Editing a nanobody against a chalcone isomerase domain protein

The target, a chalcone isomerase domain-containing protein from a Gammaproteobacteria bacterium: MRALCGALLLVLSNLASADLTQAGAGTARWGMFKVYDAQFFTEANISLEQALSEQTPARLELCYVRSLSVENFIEGALRALPKRLTIDLQHAVDRLHVAYQPVRQGDCYHLDYKPEQGTALILNGKTLVHIDTPGFKALYFGIWLGDQPLSAVLKRNLSAGLKP

The starting nanobody, numbered sequentially rather than by an antibody scheme: QVQLVESGGGLVQAGGSLRLSCAASGYIENIYILGWFRQAPGKEREGVAAMSWRGPSTLYADSVKGRFTISRDKGKNTVYLQMDSLKPEDTATYYCAASLYEGDYGEYVQWGQGTQVTVSS

In silico complex, binder last:
């Protein structure tokens, strides 16, 4: 293996990343403040609906240009998540939110979904939590890419390379 | 429409303090985030501090963290920037700015006219 080296800063948790294509990239703002650059990776030649399905691997990479607290992440996520969730999905969101750590400029979070393994929350290459609850991928990636995203502009930019 | 009016700027010696105020009026129900930018002569405008209008979130530039504190008085629809341990490099025009819910989340901006802060060495 394999699967892990060269792009070493992406490495041991990685190598699934070598098979994905960048679907888009954009800048996230909180108000007028730039907070992170985002990149979305998934299979080539698929639609957004396909990219959000549980059969499709996907990765969202968020690299911060400012310090943010855990409260910032939770507030942002809660604004974009549905107000009511099933008990299982609420527990999954709670588990992920407890795992968040604050960031400084240069820190990168990944959300990394693999069909047979679920969603990993990764900070600077270290897995903080793993969620395999059915429906969680579409729910949580939906913060950026769903029907009610954090930012319509960011959603368009992250999905620009996907099929109509 | 939302209107923002800054006050509290002035001249202060290095190591001193100032408190800026940003009073919001008009359709304030539409405000999502309120905060402060600054622009020094010959430099690009930069974000200084911001907070959610209704939530707990705050954001600070690394260069001011620990010295500046953003806060609000909901009863007066006013956001403050307490600036302590001021340095000459903090000299700038300070602008209050709001992100509004209308249109895209956090992508729409309303600006005040600015207030000058000058820190002498």
């Amino acid at each position: 293996m394999r699967a892990l080296c060269g792009a070493l800063l992406l490495v041991l948790s990685n190598l699934a990343s070598a098979d994905l294509t960048q679907a888009g990239a954009g800048t996230a703002r909180w108000g007028m403040f730039k907070v992170y650059d985002a990149q979305f990776f998934t299979e080539a030649n698929i639609s957004l609906e396909q990219a959000l399905s549980e059969q499709t691997p996907a990765r969202l990479e968020l690299c911060y240009v400012r310090s943010l607290s855990v409260e910032n992440f939770i507030e942002g996520a809660l604004r974009a998540l549905p107000k009511r969730l099933t008990i299982d999905l609420q527990h999954a969101v709670d588990r992920l939110h407890v795992a968040y750590q604050p960031v400084r400029q240069g820190d990168c979070y990944h959300l990394d979904y693999k069909p047979e393994q679920g969603t990993a929350l990764i900070l600077n290459g270290k897995t903080l939590v793993h969620i395999d609850t059915p429906g969680f991928k579409a729910l949580y990636f939906g913060i950026w890419l769903g029907d009610q995203p954090l930012s319509a502009v960011l959603k368009r930019n992250l999905s620009a390379g996907l099929k109509p | 429409q939302v209107q923002l009016v800054e006050s509290g700027g002035g001249l202060v010696q290095a190591g001193g303090s100032l408190r800026l105020s940003c009073a919001a009026s008009g359709y304030i129900e539409n405000i999502y985030i309120l905060g402060w930018f600054r622009q020094a002569p010959g430099k690009e405008r930069e974000g200084v501090a911001a907070m959610s209008w209704r939530g707990p979130s705050t954001l600070y530039a690394d260069s001011v963290k620990g010295r500046f504190t953003i806060s609000r008085d909901k009863g007066k629809n006013t956001v403050y920037l307490q600036m302590d341990s001021l340095k000459p490099e903090d000299t700038a025009t300070y602008y209050c700015a709001a992100s509004l819910y209308e249109g895209d989340y956090g992508e729409y901006v309303q600006w005040g006219q600015g207030t000058q802060v000058t820190v002498s060495s």

The site combined a hydrophobic stretch of the target (W30, G31, M32, F33), a polar helix (E71, N72, E75, R79), and loops around R66 and Q148 to S151. No experiment stands behind these structures or outcomes; all are predictions. Each round edited the template, the best design so far.

Round 1 tried I33T+A50N+L59A+Y101R. Binder I33, A50 and L59 all lay against target W30, and Y101 against target R79. The variant was predicted to be a worse binder than the template. It found no reliable pose, perhaps because it stripped hydrophobic surface from around the tryptophan and brought two arginines together.

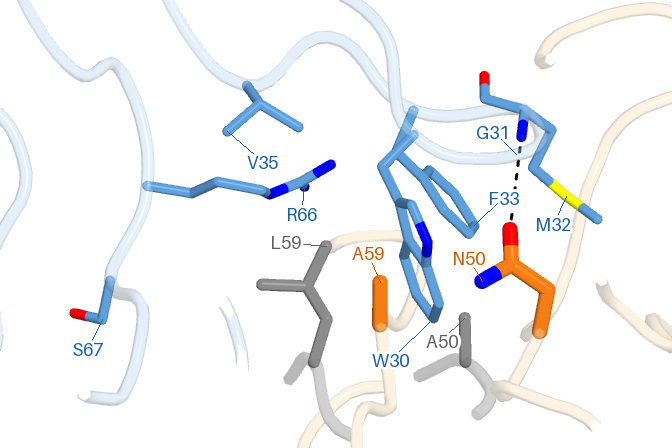
L59A and A50N near target W30, M32 and F33, with old side chains gray, new ones orange and target residues blue. The close-ups each come from a single predicted structure, whose polar contacts are dashed; the discussion ignores those that don't recur across predictions.

Round 2 tried I33T+S52F+A97F+G106F. Binder I33 touched target W30, S52 hydrogen-bonded to target E75, and A97 and G106 grazed target M32 and G31. This form was predicted to grip far less tightly. Its pose was uncertain; three phenylalanines may have crowded spaces suited to small residues.

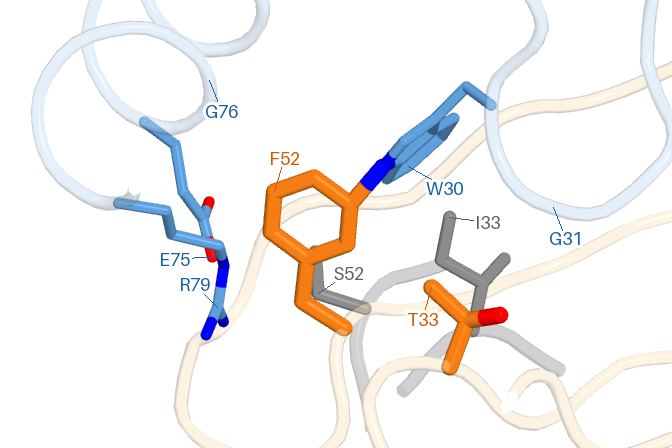
S52F and I33T near target W30, E75 and R79.

Round 3 tried L59Y+D104Y. Binder L59 nestled among target W30, F33, R66 and L68, while D104 hydrogen-bonded to the target backbone at A152 and V153. Predicted engagement fell sharply. No dependable pose emerged, so either tyrosine could have been responsible.

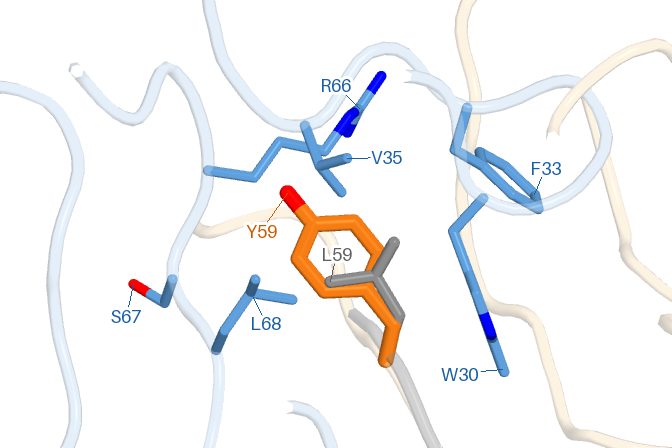
L59Y laid onto the earlier pose, near target W30, F33, R66 and L68.

Round 4 tried I33V+P56I. Binder I33 rested on target W30, and P56 brushed target E75. The variant was modelled as about as good a binder as the template, which stayed. Valine reached target W30 and G31, apparently preserving the hydrophobic contact, while I56 only skimmed target E71 and E75.

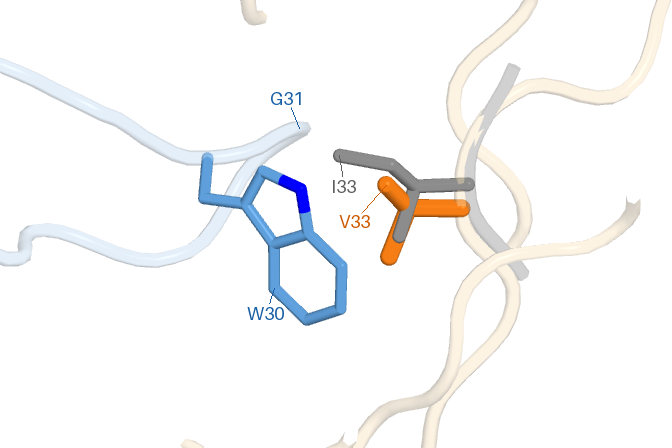
I33V beside target W30 and G31.

Round 5 tried S52A+L59F, replacing the hydroxyl bonded to target E75 and the leucine beside target W30 and F33. This form was expected to hold on far less tightly. It had no trustworthy pose. Every replacement of binder L59 had now ended that way, suggesting a close fit, though each came with other edits.

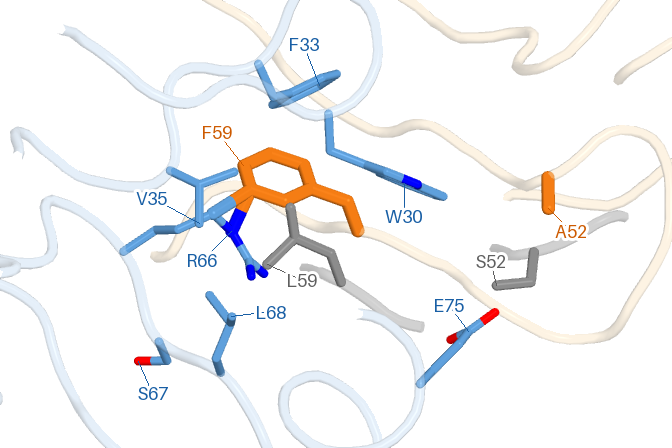
L59F and S52A near target W30, F33, R66 and E75.

Round 6 tried Y32R+S57Q+A98W+S99F. Binder Y32 hydrogen-bonded to target R79, and S57 to target N72 and E75; A98 and S99 sat by target M32 and G31. Computed engagement was comparable, and the template stayed. In a shifted pose, binder R32 and W98 made no lasting contact, Q57 kept a bond to target E75, and S52 lost its own. A new salt bridge from binder E102 to target R79, and F99 lying against target G31 and M32, may have compensated.

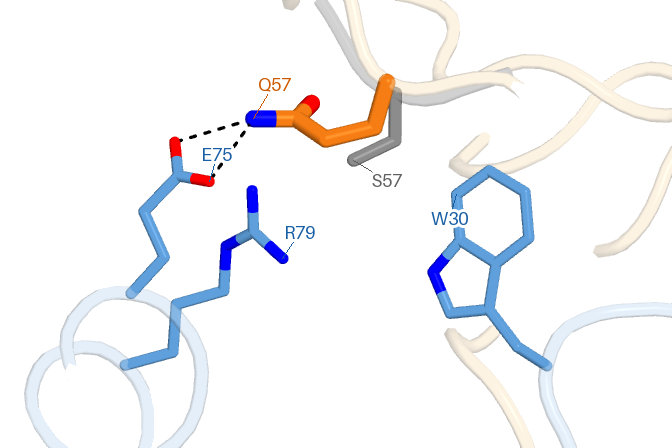
S57Q near target W30, E75 and R79, with the old binder laid onto the new pose.

Round 7 tried Y32F+D104H, changing the residues that hydrogen-bonded to target R79 and to the target backbone at A152 and V153. The variant was predicted to be a worse binder. Binder F32 leaned on target W30 and R79 without a hydrogen bond, H104 merely grazed target L150, and S52 let go of target E75. The lost polar contacts plausibly explained the drop.

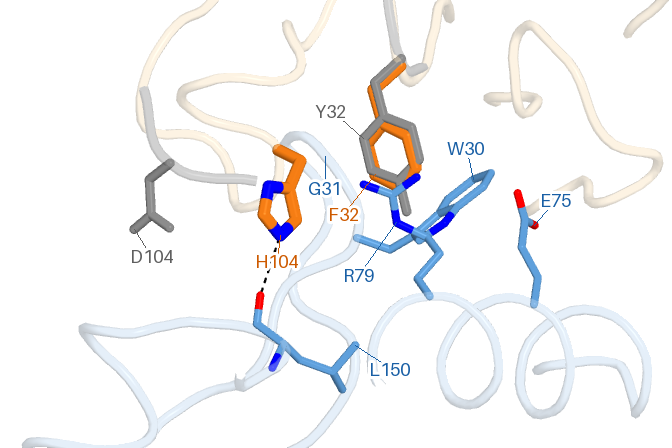
D104H and Y32F near target W30, R79 and L150, with the old binder laid onto the new pose.

Round 8 tried P56I+S57T in CDR2. Binder P56 hardly reached target E75, while S57 touched target W30 and bonded to target N72 and E75. This form was predicted to grip far more tightly and became the template. Threonine kept serine's hydrogen bonds and added contact with target N72, and I56 settled against target E71 and E75. Since P56I had brought no gain in round 4, threonine's extra methyl group, or the pairing, probably mattered.

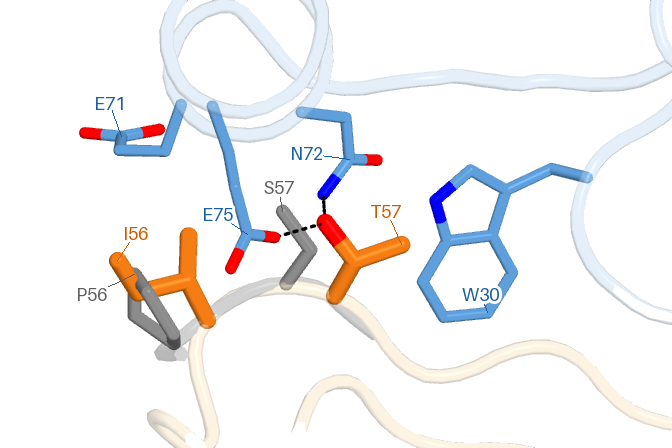
S57T and P56I against target W30, E71, N72 and E75.

Round 9 tried Y32W+Y108A. In the new template, binder Y32 hydrogen-bonded to target W30 and touched target E75 and R79, while Y108 covered target G31. Modelled engagement dropped steeply. The pose moved, binder W32 lacked the hydrogen bond, and A108 lost touch with the target, probably being too short to replace a ring.

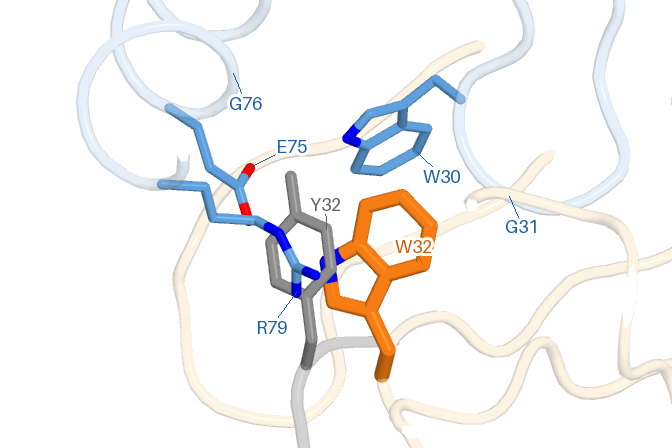
Y32W near target W30, E75 and R79.

Round 10 tried S52R+T57N, at two residues that each touched target W30 and hydrogen-bonded to target E75. The variant was computed to be a far worse binder. The pose shifted and both positions lost their bonds to the helix. Binder R52 also sat near target R79, where like charges probably repelled.

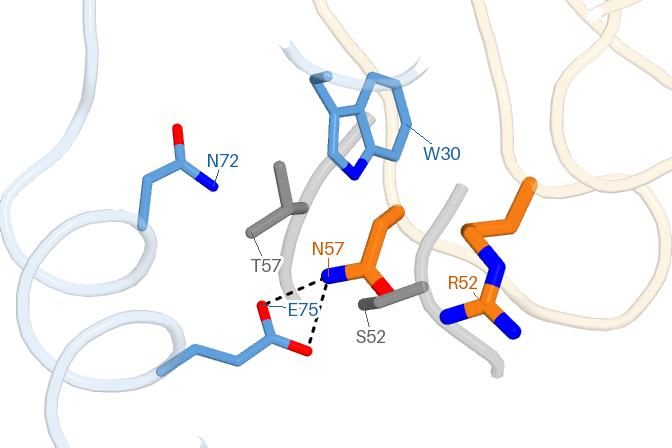
T57N and S52R near target W30, N72 and E75.

Round 11 tried G106A+Y108F in CDR3. Binder G106 skimmed target G31, and Y108 lay against it. This form was predicted to grip more tightly and became the template. Binder F108 spanned target G31 and M32, while A106 lightly touched target R29 and G31. A ring without a hydroxyl may have suited the nonpolar methionine better.

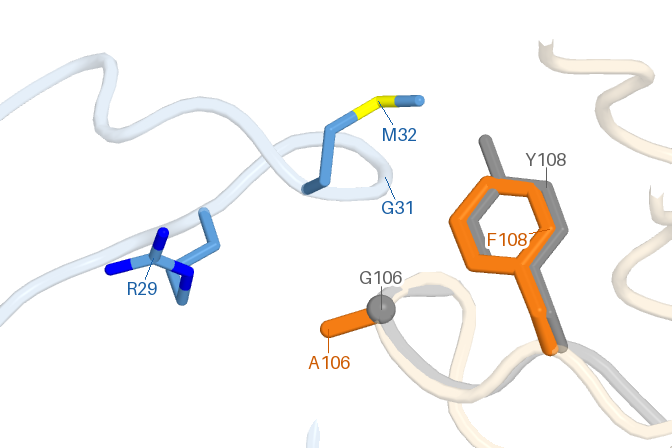
Y108F and G106A beside target R29, G31 and M32.

Round 12 tried Y32T+F108L. Binder Y32 bonded to target W30 and touched target R79; F108 covered target G31 and M32. Predicted engagement was greatly reduced. Leucine kept the same neighbors, but T32 lost the hydrogen bond, and binder G103 lost its backbone bond to target R79. The contacts could not say which missing ring cost more.

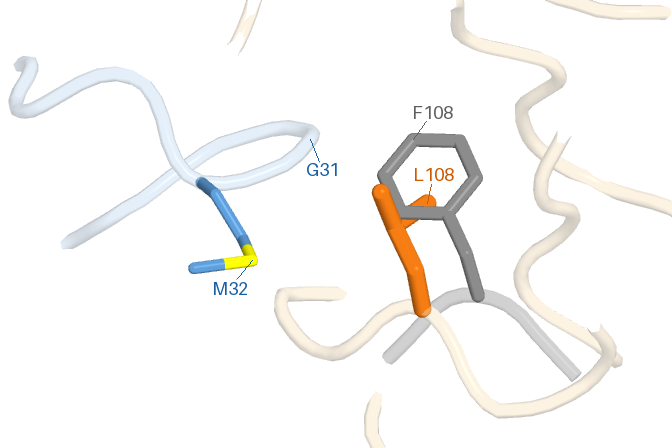
F108L beside target G31 and M32.

Round 13 tried N30S+E102K. Binder N30 had no lasting target contact, and E102 only brushed target R79. The variant was expected to bind about as well, and the template stayed. Both new residues remained peripheral, which probably explained why even a charge reversal mattered little.

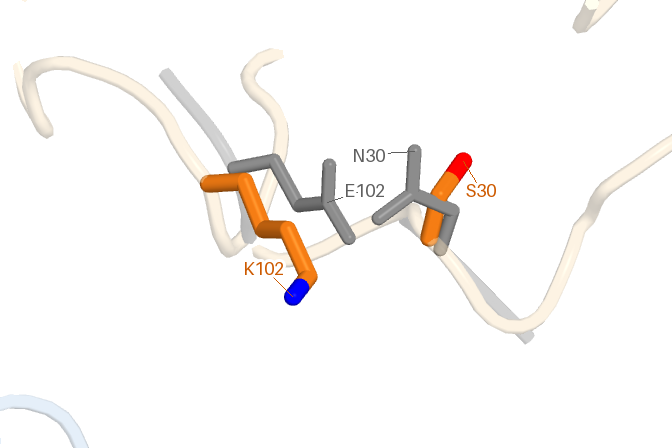
E102K and N30S, with no target residue close enough to draw.

Round 14 tried T57I+Y105T. Binder T57 hydrogen-bonded to target N72 and E75, while Y105 touched target W30, R79 and L150 and bonded to the backbone of target R29. This form was modelled to grip less tightly. Isoleucine kept contact with the helix but had no hydroxyl to offer it, and T105 only grazed the target. Either loss could have hurt.

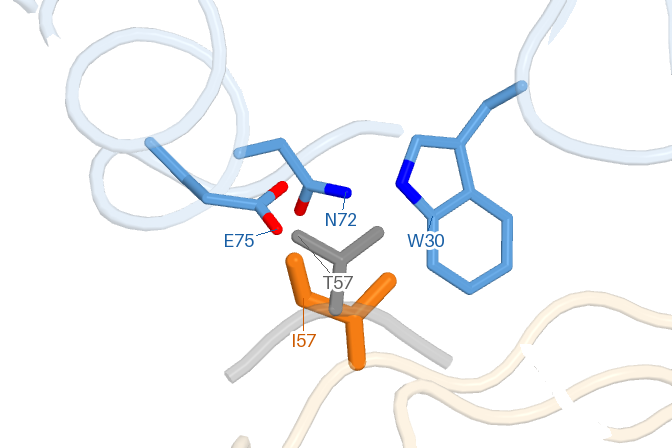
T57I against target W30, N72 and E75.

Round 15 tried Y105L+A106G, replacing that same tyrosine and the alanine near target R29 and G31. Computed engagement was comparable, and the template stayed. Leucine kept the contacts with target W30, R79 and L150, and its backbone bonded to target G31, so a ring seemed unnecessary. Tolerating glycine again at 106 also hinted that Y108F had driven round 11.

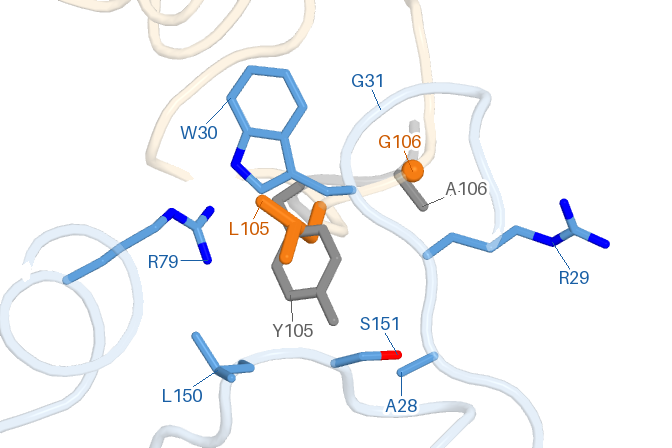
Y105L and A106G near target R29, W30, G31, R79 and L150.

Round 16 tried Y101D+E102K+G103H+Y105L. Binder Y101 and G103 made backbone bonds to target R79, E102 brushed it, and Y105 spanned target W30, R79 and L150. The variant was predicted to be a better binder and became the template. Binder H103 lay along target Q148 and P149, hydrogen-bonding to Q148 and to the target backbone at P149 and A152. Binder K102 took up a backbone bond to target R79 and L105 touched that arginine, while D101 had no lasting contact and Y32 lost its hold. Histidine's reach into the loop was a plausible source of the gain, though it was never tested alone.

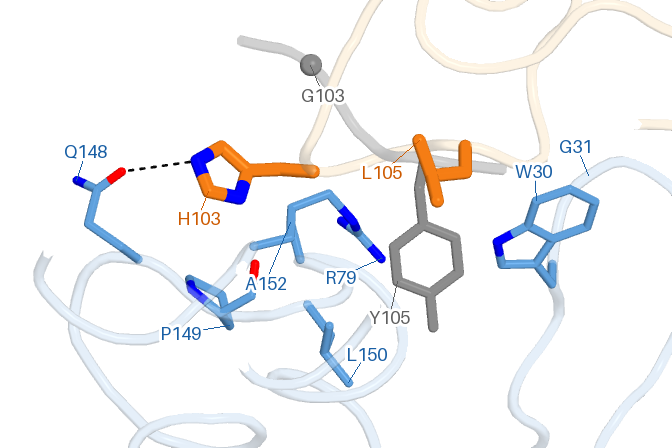
Y105L and G103H near target R79, Q148, P149 and A152.

That design was the overall best, predicted to bind far better than the start and with a confidently modelled interface. It carried P56I+S57T+Y101D+E102K+G103H+Y105L+G106A+Y108F.

Its sequence: QVQLVESGGGLVQAGGSLRLSCAASGYIENIYILGWFRQAPGKEREGVAAMSWRGITTLYADSVKGRFTISRDKGKNTVYLQMDSLKPEDTATYYCAASLDKHDLAEFVQWGQGTQVTVSS

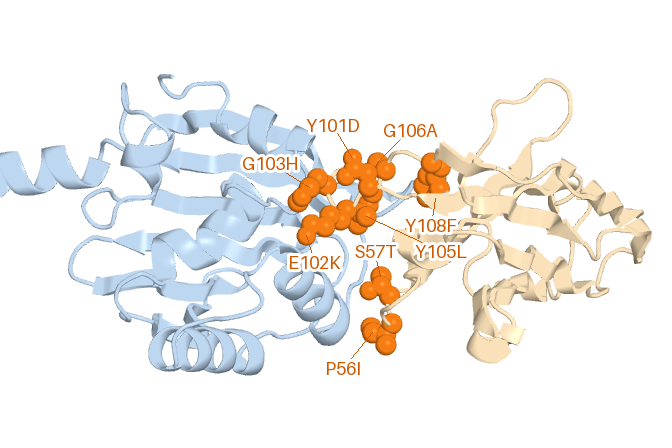
The final complex, with the target pale blue, the binder pale orange and the changed side chains as orange spheres.

The predictions favor hydrophobic cover for target W30 to F33: isoleucine or valine at binder position 33, leucine at 59 and phenylalanine at 108, supported by F37 and A50. Against target E71, N72 and E75, they favor small hydroxyl residues, serine at binder position 52 and threonine at 57, beside isoleucine at 56. In CDR3, they favor a backbone bond and a sizeable nonpolar side chain at 105 against target R79, with histidine at 103 reaching target Q148 and P149.

Since edits always came in groups, the cautions are inferences. The predictions argue against replacing binder S52 or L59, putting asparagine or isoleucine at 57, placing large rings at 104, or shrinking the ring at 108. Binder Y32 also seems safest kept: its replacements accompanied predicted losses except in round 6, although it had left the interface by the final design.